Reshaping a nanobody against a PKHD-type hydroxylase

The target is the Fe2OG dioxygenase domain of the PKHD-type hydroxylase Tgr7_2199 from Thioalkalivibrio sulfidiphilus: KLSGAFFARYLPGMQYGAHVDDPVMGPEGGRYRTDVSVTVFIGEPQSYEGGELVVETDFGEQQVKLPAGHAVIYPSSSLHRVSPVTGGERLVAVAWAES

The starting binder is a 122-residue nanobody: QVQLVESGGGSVQPGESLRLSCQASGRGANLEAMAWYRQAPGKQRELVARIFRSGVELYGDSAWGRFTISRDNTRNTVYLQMTSLNVEDTAVYYCNGDHSLSMPGGGGGGYWGRGTQVTVSS

Backbone model:
Amino acid sequence: KLSGAFFARYLPGMQYGAHVDDPVMGPEGGRYRTDVSVTVFIGEPQSYEGGELVVETDFGEQQVKLPAGHAVIYPSSSLHRVSPVTGGERLVAVAWAES
Amino acid sequence: QVQLVESGGGSVQPGESLRLSCQASGRGANLEAMAWYRQAPGKQRELVARIFRSGVELYGDSAWGRFTISRDNTRNTVYLQMTSLNVEDTAVYYCNGDHSLSMPGGGGGGYWGRGTQVTVSS
């Protein structure tokens, strides 16, 4: 089951600090589990500088910056961050799924 | 204890614009994340938009393309600029804030305002 989509926008100078996603989200009466995080890249990688999604795995950090229309899926419990955007605009859609 | 106070609600006609404001005050009012949620009668509360101290913006599907969230970190204030309003946007709009970077956020922690009514009718 997949949540509705959310759209995240980063302008130059912006980043997202290291975190894990909440395991249960939504307001009281509408909560859902967030076992898996999904990021869909909307902007082309060459249209912005920096802004890599960085996910910690058992084998080290994985940096992700995919072509428009491509998605990455990772456990919501994984520590992750977005490196600083230094030019252009990073636009992604994000969603969460129960596994 | 942080207090959140919304303002700017009111009645407008379809197609019009409205700007909401929410100011945080009290110890700890420099919040990491501030957000707008809304709840229409008979519906569940939904995230409209969230903005982080860094300026990163997050929009729910209902807001994307029509609403803009912004914040003034020096005044601990978040704004929601709503344009092209329609009847389905009628709801109580709630300000929310917390000290977390977790996404999508708002899962029961943090601070909530009392809400401000937005009514769109012809």

The site combines strands bearing target Phe6, Tyr16 and Trp96 with a loop running from Gly17 to Tyr32. The binder's CDR2 pairs backbone to backbone with target Phe7 and Arg9, while CDR3 lies along the loop. All structures here are predicted, and every binding outcome is inferred from them, not measured.

Numbering is sequential along each chain. Mutated residues always belong to the binder, and the residues they contact to the target. Each variant is built on the best design so far, the template.

The first variant has phenylalanine in place of Leu58, which rests on target Phe6 and Ala8, and serine in place of Gly108, which grazes Arg31. When these are introduced, predicted binding is essentially unchanged. The ring trades Phe6 for Tyr16 and Val94 while binder Met103 does roughly the reverse, so the shifts may cancel.

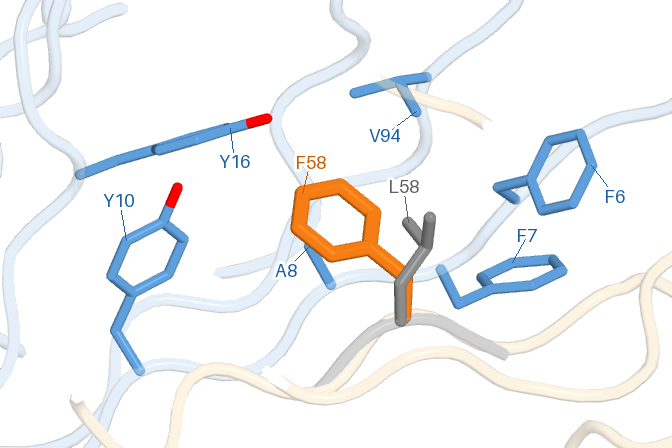
Phenylalanine (orange) in place of Leu58 (gray), with target Phe6, Ala8, Tyr16 and Val94 (blue). Dashes in these pictures mark polar contacts in a single prediction; the description keeps to bonds found in a majority of the models.

Next come glycine in place of Ser54, which hydrogen-bonds to the Gln15 backbone, and proline in place of Met103, which touches Tyr16 and Trp96 and pairs with the Asp22 backbone. Carrying both, the binder forms a stronger predicted interaction and becomes the template. Pro103 sits against Asp21 and Trp96, Gly54 only skims the surface, and binder Leu101 gains His19. Proline may usefully stiffen CDR3, though neither mutation is tested alone.

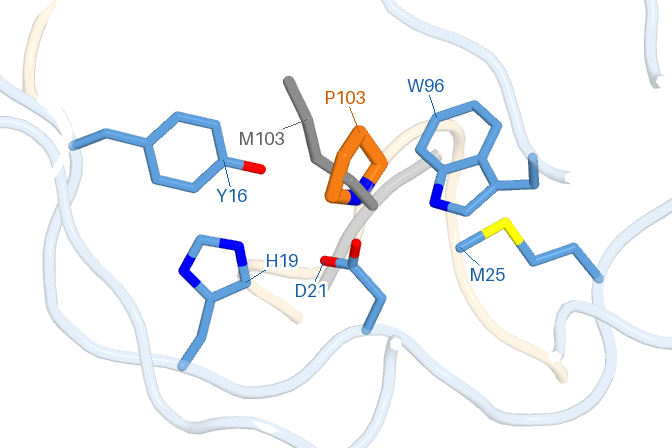
Proline in place of Met103, with target Tyr16, Asp21 and Trp96.

Aspartate goes in place of Ser102, which lies against Asp22 and bonds to its backbone, and lysine in place of Gly106, which has no steady partner. The predicted consequence is a large loss. Lys106 reaches Asp22, but Asp102 gives up serine's bond, plausibly because the two carboxylates repel.

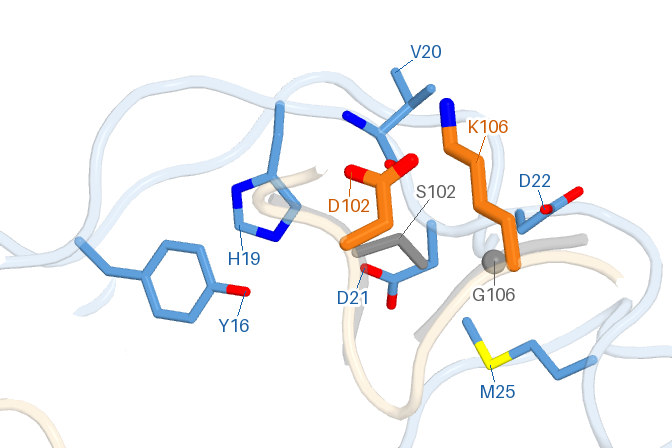
Aspartate at 102 and lysine at 106, with target His19 and Asp22.

Asparagine in place of Gly106 and proline in place of Gly108 alter two residues without lasting contacts. The model leaves the interface about as strong as before. Asn106 meets Gly26 and Pro27 to no evident benefit, and Pro108 stays free.

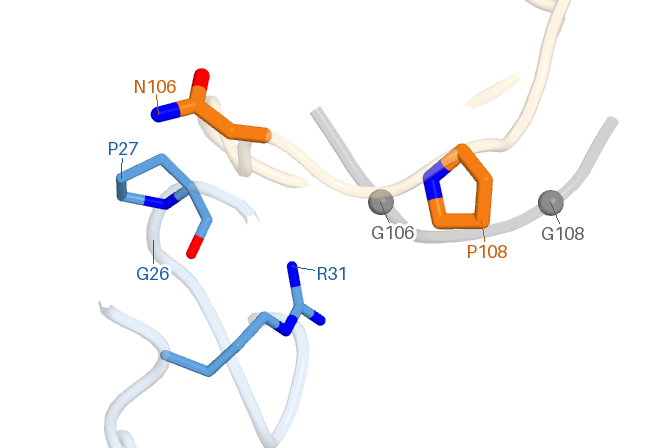
Asparagine at 106 and proline at 108 near target Gly26, Pro27 and Arg31, with the old binder overlaid on the new pose.

The next variant has serine in place of Arg53, which holds nothing steadily, and methionine in place of Leu58, over Phe6 and Ala8. Predicted affinity is about the same. Ser53 is equally idle and methionine keeps both contacts, suggesting that 58 accepts various hydrophobic side chains.

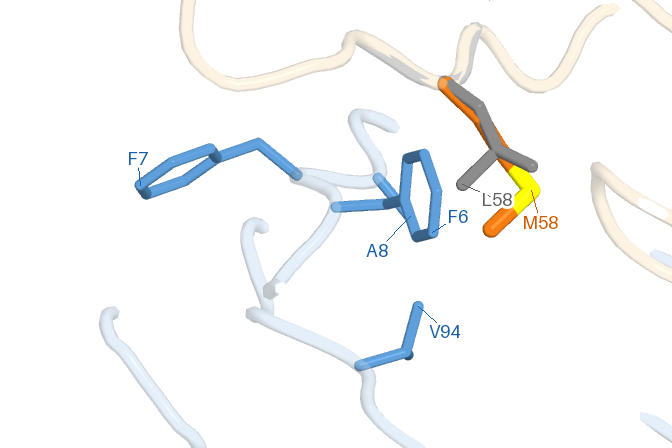
Methionine in place of Leu58, with target Phe6 and Ala8.

Leucine in place of Tyr59, the backbone partner of Phe7, comes with tyrosine in place of Ser102, at Asp22. This binder is predicted to engage far less tightly than the template. Leu59 preserves the pairing, whereas Tyr102 touches Asp22 without the hydrogen bond, making it the likelier cause.

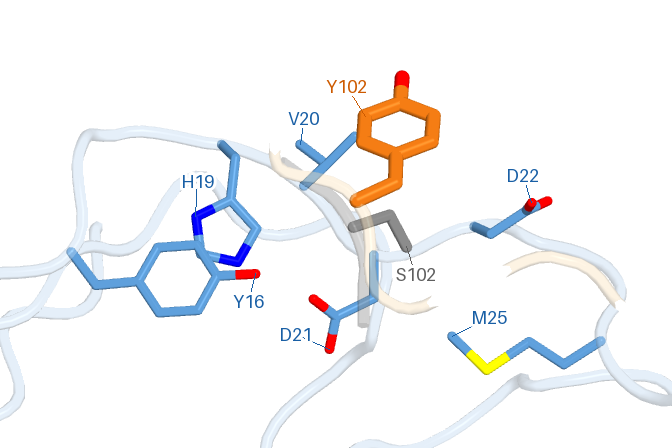
Tyrosine in place of Ser102, with target His19, Val20 and Asp22.

Glycine goes in place of Phe52, which leans on Tyr16, and phenylalanine in place of Leu101, which covers Tyr16, Gly17 and His19. With these introduced, computed binding is much weaker. Gly52 makes no steady contact, and Phe101 retains only Tyr16. Thinner packing around that tyrosine probably hurts, and binder Ser102 also loses its bond.

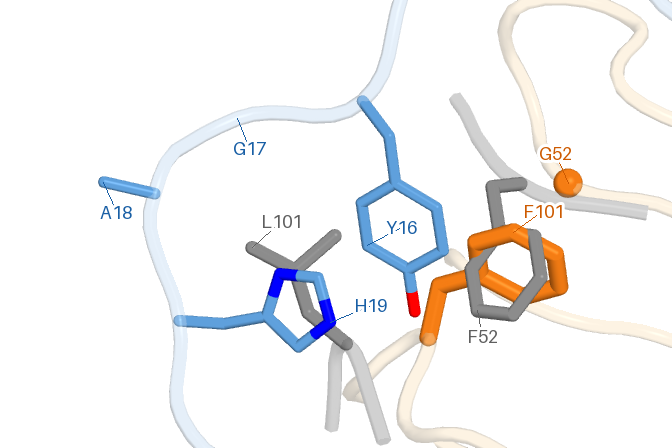
Phenylalanine at 101 and glycine at 52, with target Tyr16, Gly17 and His19.

Alanine in place of Gly55, which brushes Met14, accompanies arginine in place of Ser102, beside Asp22. The resulting interaction is modelled as weaker than the template's. Ala55 settles on Met14 and Arg102 turns to Val20. Other CDR3 residues form backbone bonds to Asp22, apparently without making up for the serine.

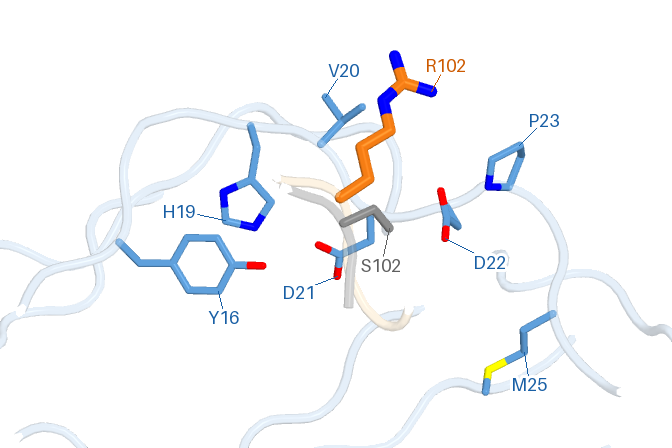
Arginine in place of Ser102, with target Val20 and Asp22.

Next are alanine in place of Val56, which touches Tyr10, Gln15 and Tyr16, and lysine in place of Tyr59, paired with Phe7. The computed effect on complex formation is a large loss. Ala56 reaches only Tyr10, Lys59 stays paired but brings its charge near Arg9, and binder Ser102 leaves Asp22. Lost packing and repulsion may both contribute.

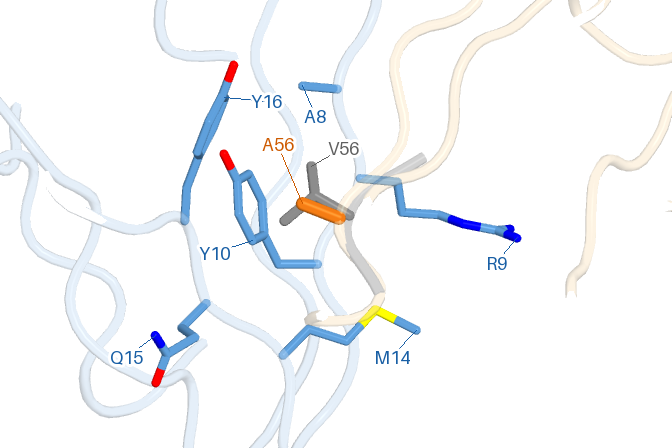
Alanine in place of Val56, with target Tyr10, Gln15 and Tyr16.

Methionine in place of Glu57, which forms a salt bridge with Arg9, joins histidine in place of Ser102, the partner of Asp22. The model says these weaken the interface. Met57 keeps the backbone pairing and lies against Arg9 and Leu11, and His102 still touches Asp22. However, the salt bridge and serine's bond are gone, and either could explain the drop.

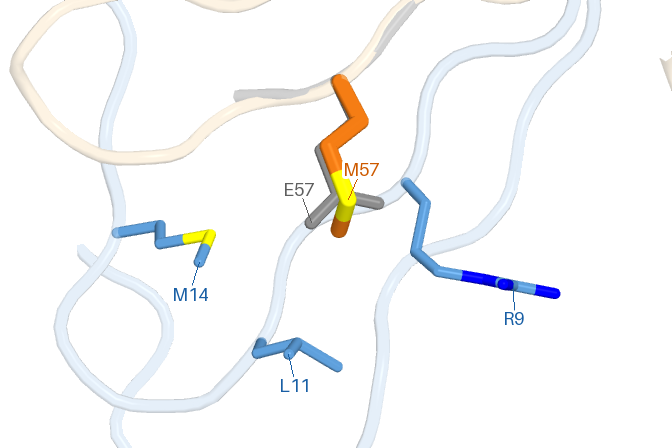
Methionine in place of Glu57, with target Arg9 and Leu11.

Alanine goes in place of Gly54, which skims Gly13 to Gln15, and methionine in place of Leu101, on Tyr16, Gly17 and His19. Expected affinity is reduced. Ala54 adds no firm contact, Met101 misses His19, and binder Val56 slips off Gln15 and Tyr16, so looser packing may be responsible.

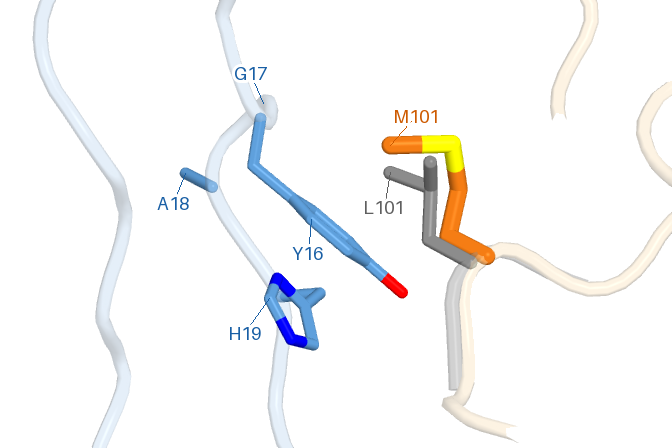
Methionine in place of Leu101, with target Tyr16, Gly17 and His19.

Isoleucine in place of Pro103, on Asp21 and Trp96, comes with glycine in place of Pro104, on Met25 and Trp96. The binder bearing them is predicted to engage less tightly. Ile103 contacts Tyr16 and Trp96, and the Gly104 backbone bonds to Asp22, which binder Ser102 releases. Without either proline, the loop may be too flexible.

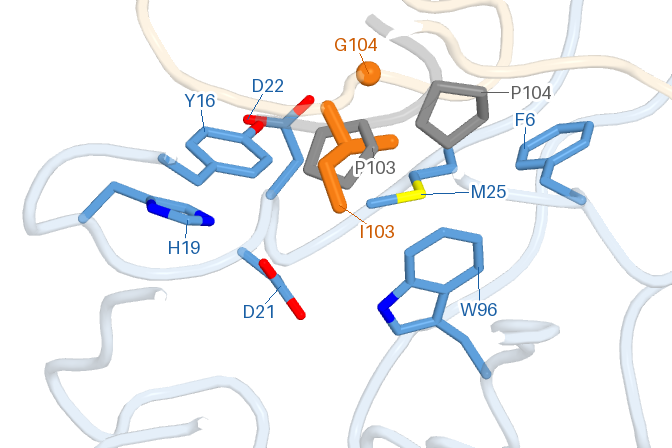
Isoleucine at 103 and glycine at 104, with target Tyr16, Asp22 and Trp96.

Serine returns in place of Gly54, lightly touching Gly13 to Gln15, with tryptophan in place of Tyr59, opposite Phe7. When both enter the template, predicted binding hardly changes. Trp59 keeps the backbone pairing, and Ser54 makes only glancing contact. This hints that Pro103 mattered more than Gly54 in the earlier gain.

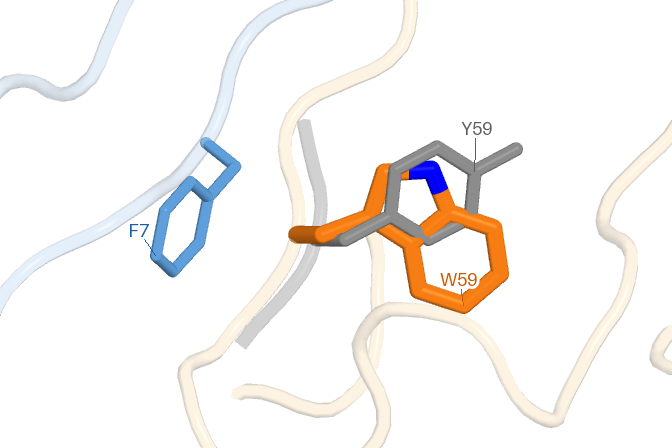
Tryptophan in place of Tyr59, with target Phe7.

Arginine goes in place of Leu101, over Tyr16, Gly17 and His19, and glutamate in place of Pro104, against Met25 and Trp96. Carrying these, the binder makes a stronger modelled interaction and becomes the template. Arg101 adds a hydrogen bond to the Ala18 backbone, while Glu104 fits among Phe6, Met25 and Gly26 and bonds to Tyr32. Binder framework residues Tyr37 and Gln44 also reach the target loop. The added polar contacts probably help, though the credit cannot be divided.

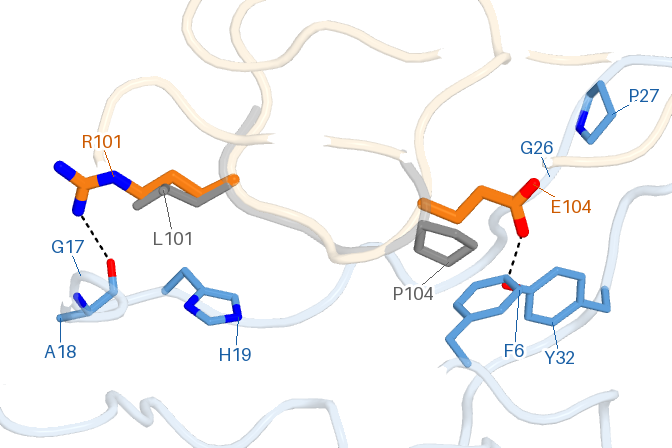
Arginine at 101 and glutamate at 104, with target Phe6, Ala18, His19 and Tyr32.

Histidine in place of Gly54, now just brushing Met14, is paired with lysine in place of Glu104, the partner of Tyr32. The predicted result is a large loss. No reliable pose emerges, so contacts cannot explain it; charge reversal at 104 and bulk at 54 are both candidates.

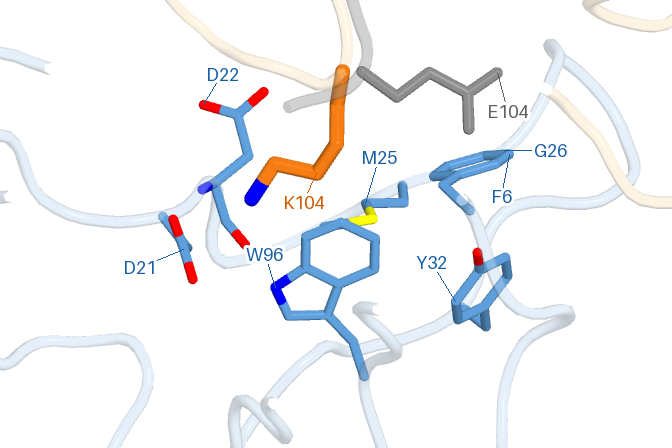
Lysine in place of Glu104, with target Phe6, Gly26 and Tyr32.

Methionine goes in place of Arg101, which contacts Tyr16 through His19, and proline in place of Gly105, which pairs with the Gly26 backbone. The model says these strengthen the interface, and both are kept. Met101 covers Tyr16, Gly17 and His19, the Pro105 backbone bonds to Arg31, and binder Glu104 takes over the Gly26 pairing. Methionine at 101 appeared earlier in a weaker variant, so its value may depend on the surrounding loop, or its companion mutations may decide both outcomes.

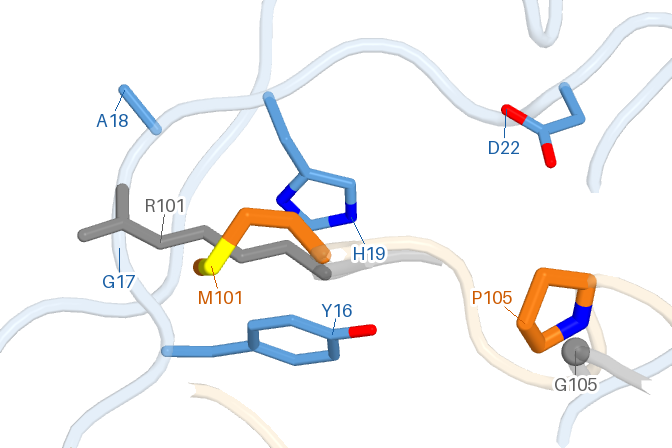
Methionine at 101 and proline at 105, with target Tyr16, His19 and Asp22.

This last variant is the best overall, with a confidently modelled interface and far better predicted binding than the start. It carries Gly54, Met101, Pro103, Glu104 and Pro105: QVQLVESGGGSVQPGESLRLSCQASGRGANLEAMAWYRQAPGKQRELVARIFRGGVELYGDSAWGRFTISRDNTRNTVYLQMTSLNVEDTAVYYCNGDHSMSPEPGGGGGYWGRGTQVTVSS

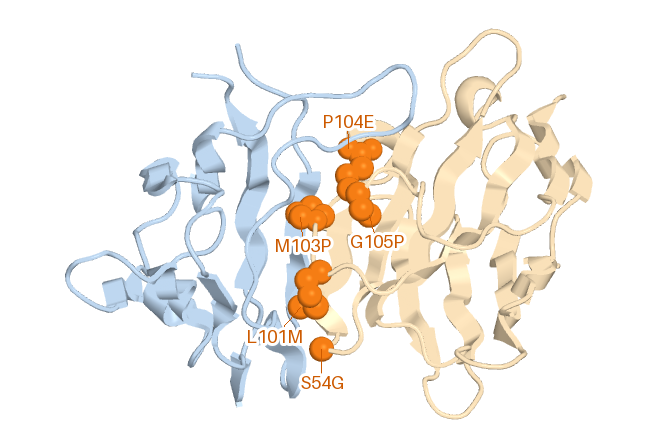
The final complex, with the target pale blue, the binder pale orange and side chains that differ from the start as orange spheres.

Since mutations came in pairs, preferences at single positions remain inferences. Along the target's strands, the predictions favor backbone pairing through binder positions 57 and 59, glutamate at 57 for target Arg9, and hydrophobic cover from Phe52 and Val56 around target Tyr16. Binder Leu47 and Trp64, never varied, cover target Phe6 and Phe7. Position 58 tolerates other hydrophobic residues, and 53, 106 and 108 seem to contribute little.

In CDR3, the predictions favor a long, flexible side chain at 101 that reaches target His19, serine at 102 for Asp22, proline at 103 against Trp96, glutamate at 104 for Tyr32, and proline at 105. They argue against larger residues at 102, trimming 52 or 56, lysine at 59 or 104, and stripping the loop of its prolines.